# A nanobody against a DUF6843 domain-containing protein

The nanobody covers a surface of a DUF6843 domain-containing protein from Bacillaceae where an exposed β-strand edge lies beside an acidic helix and the loop leading into it. The structures and all effects on binding are computational predictions, not measurements.

Target sequence: MKKTILALSFALVGCSNNSVTNDIYLIPEDYEGYVYAFYNVKGAPEIKKEGDYKVYLINDEGYYATSTPDMDYGTVTDKYYYIDPNGKRTKIDEECIRGLGTGSLEHDPDGLNKLNIHYTGIEVTKDGCSQIFTESGNGMNHEDLDPVLAEVVKKHYGVELMDSD

Starting nanobody: QVQLQESGGGLVQPGGSLRLSCAASGFTFSNYRMSWVRQAPGEGREWVSAIRPGDGIKYYADSVKGRFTIARDNVKNTLYLLMDSLKSDDTAVYYCARNERDRETGENNYIWGQGTQVTVSS

Here is the predicted structure of the unmutated complex.
């Protein structure tokens, strides 16, 4: 069984309207590992665009947070670049990228202040880029997501999530 | 022994609802992240939803968000999946799973139930 469904499933199932995702990920040039985008995050900036593409400037912790309510669904047309401190972009080979999938979380710690955050993830590697890498993903591992989520929630909502113990 | 037993599957029309249950025994249920995973005919397994121990944060795959609700009852040691607005693409065997991450390798180690069939006829 492959979890390629998570990498491609939402693009193939999402829309009868031939919609595309059109995301540009700008990843710090010395970063590898998990990269997350979080949507519907209070106080975060709206996503910036270049033409028809949404631009995700990934920080050094491997994430981008935005107040934009949700991701676009459809055929995956995303582009991936390393970016250096001067803004120079270097294309990342698609064999170095695998999708982790998308999802949402709900939390209602006091019945009055619901959190509803949507997320998507990819993994970027500098080593072992191959079709095997891109096809061997196990989808989103929420235990890997949880520490990054805890930071986002603390920063934007002032709430400490308890699973980090 | 750890046991997970799913129930509540069946045949339902598109737009219909079902509630799945998973009775758990043989471990301290309240200490574990629990998940629903499904497998359609000829497909790999697809993660559907999870619920954290403690704070009860609920996670949903994008394909089911807004339609499915996960819940747990730590007194009855039972995991639930309330499925609304069912579509033909939801047809699958649904498995209850106890999540366990191998901290040494980073791999997920799941303990699975036997599954319950959900069929949404179009």
């Amino acid at each position: 069984m492959k979890k390629t469904i998570l990498a491609l499933s939402f693009a193939l199932v999402g829309c009868s309207n031939n919609s595309v995702t059109n995301d540009i990920y700008l990843i710090p040039e010395d970063y590898e590992g998990y990269v997350y985008a979080f949507y519907n995050v209070k106080g975060a900036p709206e996503i910036k665009k270049e033409g028809d593409y949404k631009v995700y400037l990934i920080n050094d912790e491997g994430y981008y947070a935005t107040s934009t309510p949700d991701m676009d669904y459809g055929t995956v047309t995303d582009k991936y670049y390393y970016i250096d401190p001067n803004g120079k972009r270097t294309k990342i080979d698609e064999e170095c990228i695998r999708g982790l999938g998308t999802g949402s979380l709900e939390h209602d710690p006091d019945g009055l202040n619901k959190l509803n955050i949507h997320y998507t993830g990819i993994e970027v590697t500098k080593d072992g880029c191959s079709q095997i890498f891109t096809e061997s993903g196990n989808g989103m591992n929420h235990e890997d997501l949880d520490p990054v989520l805890a930071e986002v929630v603390k920063k934007h909502y002032g709430v400490e999530l308890m699973d980090s113990d | 022994q750890v046991q997970l037993q799913e129930s509540g599957g069946g045949l339902v029309q598109p737009g219909g609802s079902l509630r799945l249950s998973c009775a758990a025994s043989g471990f301290t249920f309240s200490n574990y992240r629990m998940s629903w995973v499904r497998q359609a005919p000829g497909e790999g397994r697809e993660w559907v939803s999870a619920i954290r121990p403690g704070d009860g944060i609920k996670y949903y795959a994008d394909s089911v968000k807004g339609r499915f609700t996960i819940a747990r009852d730590n007194v009855k040691n039972t995991l639930y999946l309330l499925m609304d607005s069912l579509k033909s693409d939801d047809t699958a065997v649904y498995y209850c799973a106890r999540n366990e991450r191998d901290r040494e390798t980073g791999e997920n180690n799941y303990i699975w139930g036997q599954g319950t069939q959900v069929t949404v006829s179009s």

Numbering is sequential along each chain and follows no antibody scheme. At the outset, binder Lys58 and Tyr60 pair backbone to backbone with target Glu106 and Ser104, and binder Tyr59 lies between strand and helix. The binder's Arg33, Arg52 and Arg101 form salt bridges with target aspartates. Every mutant is made from the working design, the best nanobody so far.

1. R52L in CDR2 with R101K in CDR3 is far inferior to the starting design by the score. Binder Arg52 forms salt bridges with target Asp146 and Asp163, while Arg101 engages target Asn141, Glu143 and Asp144. Leucine removes a charge and lysine offers fewer hydrogen bonds, but the mutant cannot be placed reliably, so neither can be singled out.

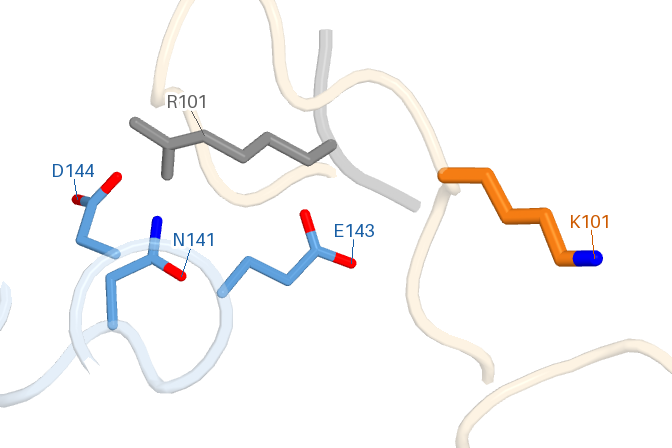
R101K, laid onto the earlier design's pose, near target Asn141, Glu143 and Asp144, with the old side chain gray, the new one orange and target residues blue. Here and below, any dashes link polar atoms that lie close in one sampled model; the discussion ignores those that don't recur across predictions.

2. R52V with Y59F, both in CDR2, is predicted to be severely damaging. The ring of binder Tyr59 rests against target Leu105, Tyr119, His142 and Leu149, and the residue hydrogen-bonds to target Asp146. Neither valine nor phenylalanine can donate a side-chain bond to that aspartate, which may matter, although no dependable pose emerges.

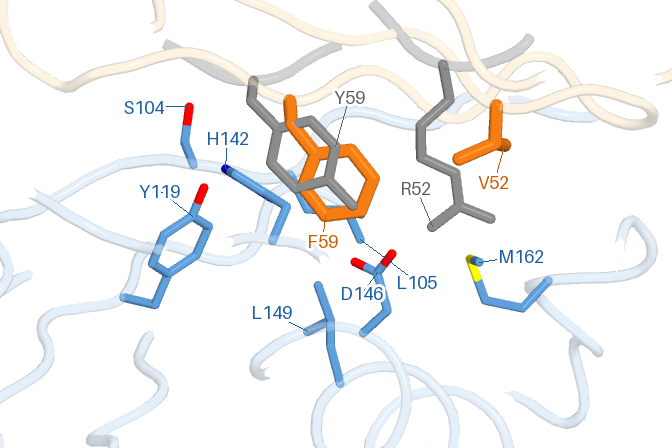
Y59F and R52V among target Leu105, Tyr119, His142 and Asp146.

3. Y59A with G106A in CDR3 underperforms badly in silico. Alanine removes the binder's Tyr59 ring altogether, whereas its Gly106 only grazes target Asn141. The ring is the likelier loss, but this pair does not separate the two, and the binding mode is uncertain.

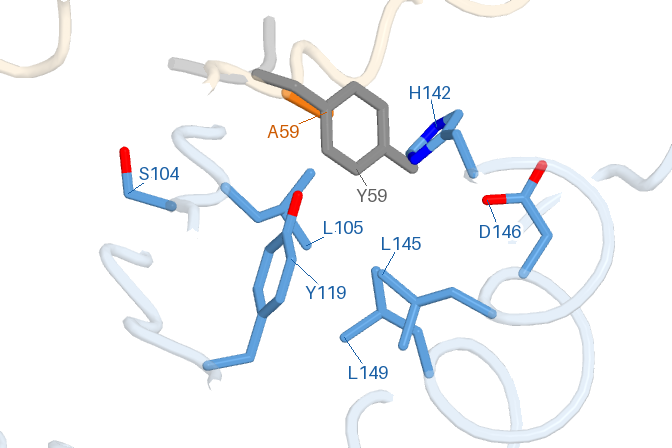
Y59A with target Leu105, Tyr119, His142 and Leu149.

4. Y59S alone is computed to be strongly unfavorable. Again no convincing complex forms, and this time position 59 is isolated. Serine keeps a hydroxyl but is presumably too short to fill the space between strand and helix or to reach target Asp146.

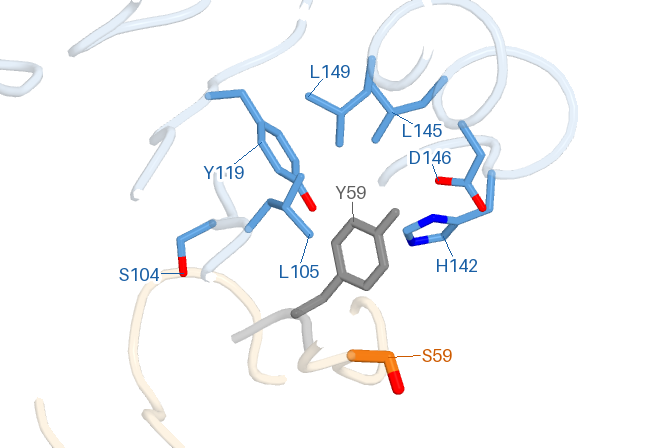
Y59S with target Leu105, Tyr119, His142 and Asp146.

5. N99Q in CDR3 outperforms the starting nanobody in silico and becomes the working design. Binder Asn99 has no persistent partner, whereas glutamine hydrogen-bonds to target Glu143, probably thanks to its extra methylene. The binder's Arg33 and Arg52 also pick up contacts near the target's C-terminus.

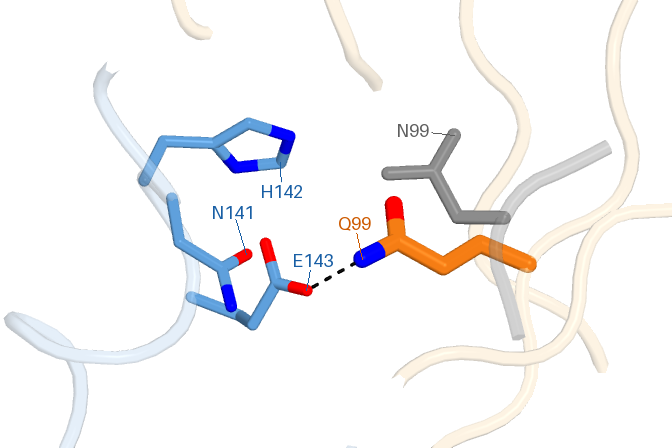
N99Q beside target Asn141, His142 and Glu143.

6. R33Y in CDR1 with E107K in CDR3 is predicted to be advantageous, and both are carried forward. Binder Tyr33 trades arginine's salt bridge to target Asp146 for a hydrogen bond and lies against His142, Glu143 and Asp146 on the helix. Binder Lys107 reaches the backbone of target Ser136, where glutamate had no lasting contact. Either mutation could supply the gain.

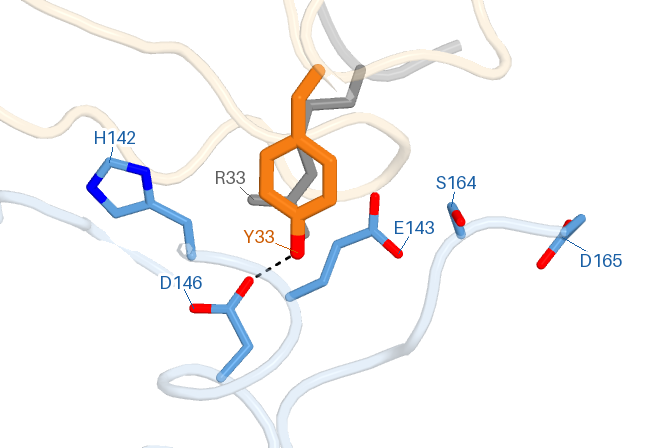
R33Y against target His142, Glu143 and Asp146.

7. R52S with R103K in CDR3 is superior by the score, giving a new working design. Binder Ser52 merely brushes target Asp146, giving up arginine's salt bridges to it and to Asp163, while binder position 103 has no stable contact before or after. Binder Tyr59 gains packing against target Leu145, but the contacts do not readily explain the improvement.

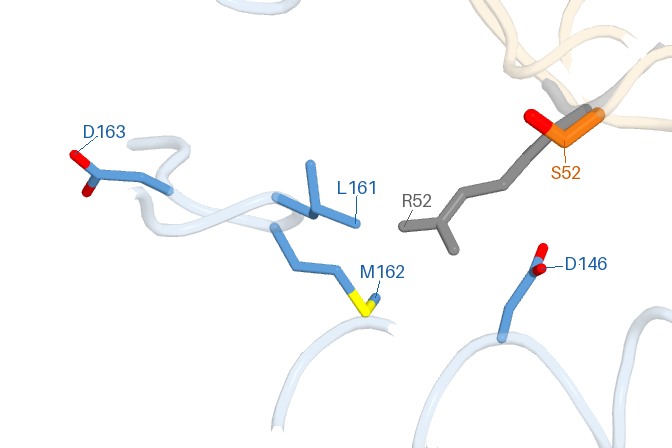
R52S near target Asp146, Met162 and Asp163.

8. K58R in CDR2 with N108H in CDR3 is computed to be unfavorable. Binder Arg58 keeps the backbone pairing with target Glu106 and adds a salt bridge. Binder His108 holds target Asn141 but loses asparagine's hydrogen bonds to target Asn138 and Met140, and bonds from the binder's Gln99 and Lys107 go too. A looser hold on the target loop plausibly outweighs the new ion pair.

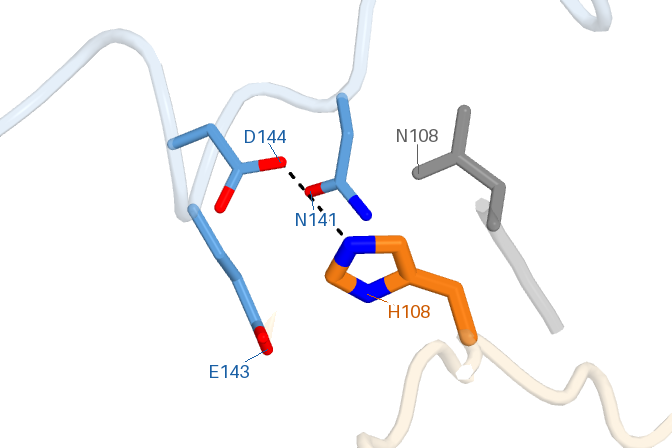
N108H, with the old binder laid onto the new pose, near target Asn141, Glu143 and Asp144.

9. Y33S with I57D in CDR2 greatly underperforms the working design in silico. Serine removes the binder ring that covers the helix, and aspartate puts a charge where binder Ile57 leans on target Leu105 and His107. Both could cost nonpolar packing, though there is no trustworthy pose to confirm it.

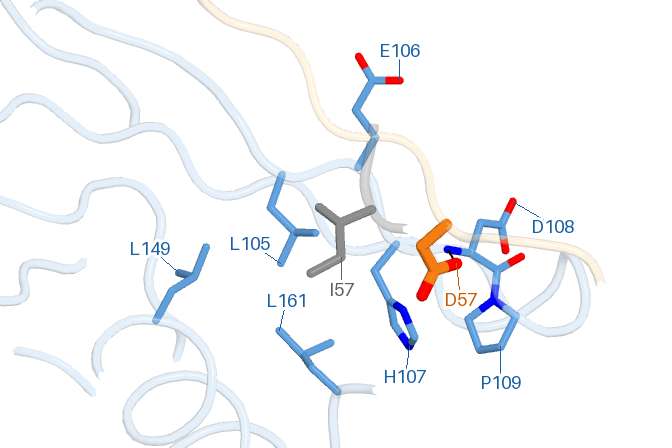
I57D near target Leu105, His107, Leu149 and Leu161.

10. K58F with R101K is predicted to be highly damaging. Binder Phe58 retains the backbone bond to target Glu106. Binder Lys101 keeps the salt bridge to target Asp144 but loses arginine's packing against target Asn141 and Glu143, and binder Ile57 slips off target His107. Charge alone may be insufficient at 101, although these modest shifts explain so large a drop only partly.

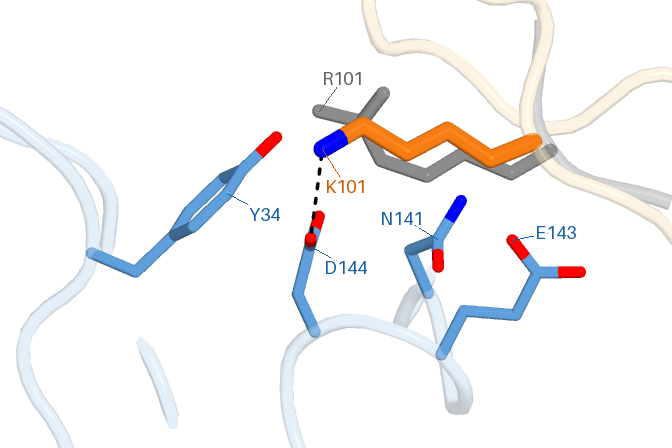
R101K with target Tyr34, Asn141, Glu143 and Asp144.

11. S52K with R101Q is inferior by the score. Binder Lys52 extends farther than serine, meeting target Asp146 and bonding to the backbone of target Met162. Binder Gln101 reduces the salt bridge with target Asp144 to a neutral hydrogen bond, and the binder's Tyr33 and Tyr59 each shed some helix packing. The added reach apparently fails to compensate.

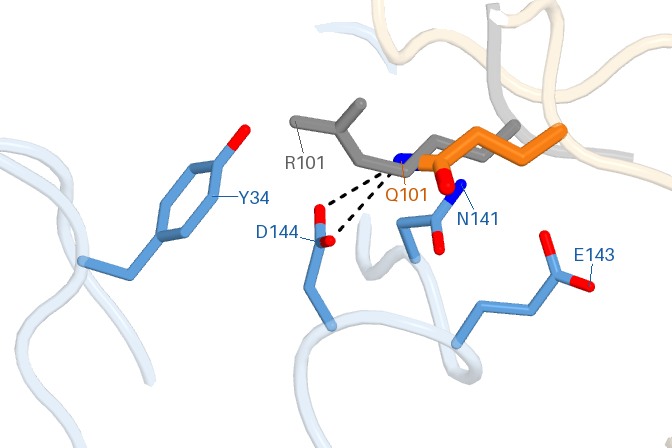
R101Q with target Tyr34, Asn141, Glu143 and Asp144.

12. For I57D with R101M, the computed effect is very unfavorable. Binder Asp57 still touches target Leu105 and His107 and even hydrogen-bonds to the histidine, but a carboxylate beside leucine probably pays to shed its water. Binder Met101 loses target Asp144, and binder Asn108 loses its bond to target Asn141. Either mutation could be responsible.

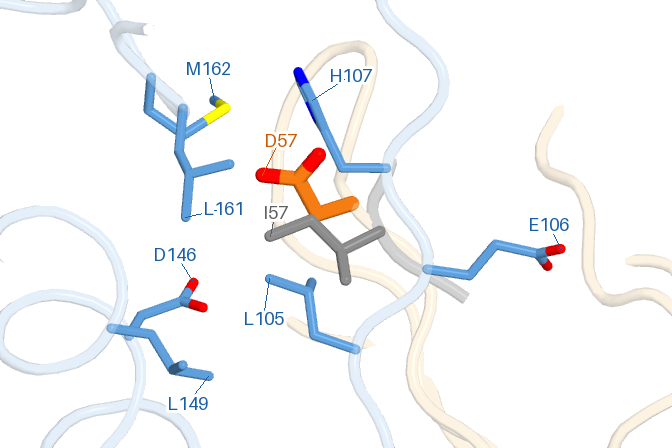
I57D beside target Leu105, Glu106 and His107.

13. A50Y in CDR2 with N108W is, by the score, far inferior. Binder Ala50 only just reaches target His142, so tyrosine may crowd that spot. Tryptophan at binder position 108 is unlikely to reproduce asparagine's bonds along the target loop. With no reliable placement of the mutant, both explanations remain conjecture.

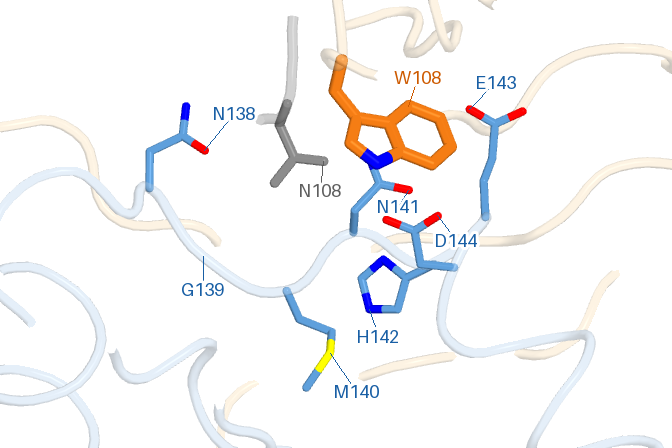
N108W, laid onto the earlier design's pose, near target Asn138, Met140 and Asn141.

14. S52Q with I57V underperforms in silico. Binder Gln52 turns serine's glancing contact with target Asp146 into a hydrogen bond, and binder Val57 keeps target Leu105 and His107 while adding Leu149. The contacts look no poorer and do not account for the result.

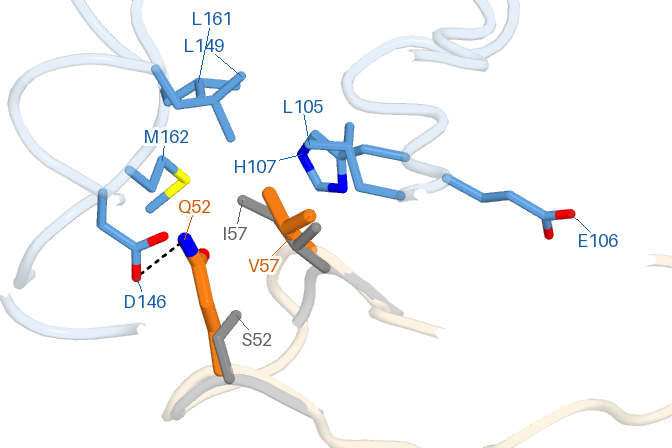
I57V and S52Q with target Leu105, His107, Asp146 and Leu149.

15. Q99S with R101Y is predicted to do heavy damage. In the working design, binder Gln99 now hydrogen-bonds to target His142, and serine loses that link. Binder Tyr101 finds target Tyr34 but abandons the salt bridge to target Asp144, while the binder's Lys107 and Asn108 each lose a bond to the target loop. CDR3 seems to loosen as a whole.

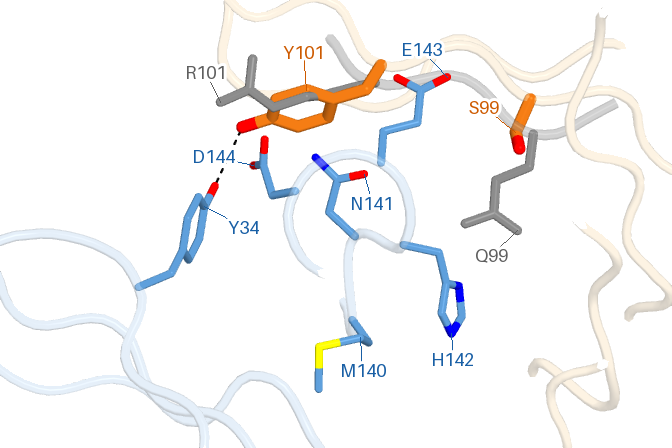
R101Y and Q99S with target Tyr34, His142, Glu143 and Asp144.

The best design overall is mutant 7, which carries R33Y, R52S, N99Q, R103K and E107K. It is far superior to the start by the score, and its interface is predicted with confidence.

Final nanobody: QVQLQESGGGLVQPGGSLRLSCAASGFTFSNYYMSWVRQAPGEGREWVSAISPGDGIKYYADSVKGRFTIARDNVKNTLYLLMDSLKSDDTAVYYCARQERDKETGKNNYIWGQGTQVTVSS

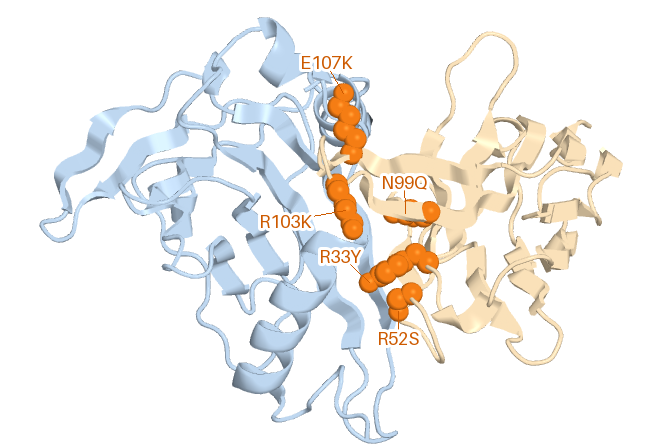
The whole final complex, with the target pale blue, the binder pale orange and side chains that differ from the start as orange spheres.

The predictions favor a binder that pairs with the target's strand edge through the backbone of positions 58 and 60, with its framework Asp62 and Lys65 meeting target Tyr73 and Asp70. Binder Tyr59, lodged between strand and helix, is the clearest requirement. Around it, the favored binder has isoleucine at 57 against target Leu105 and His107, Trp47 against target His142, and tyrosine at 33 along the helix. Small residues suffice at 50 and 52, and salt bridges from 52 appear dispensable in this setting.

In CDR3, the predictions favor glutamine at 99 to reach the helix, arginine at 101 for both packing and charge at target Asp144, and Lys107 and Asn108 for hydrogen bonds to the target loop. They argue against shrinking the binder's tyrosines at 33 and 59, putting an acid at 57, replacing Arg101, or adding bulk at 50 and 108. Only N99Q and Y59S are tested alone, so the other preferences are inferred from paired mutations and modelled contacts.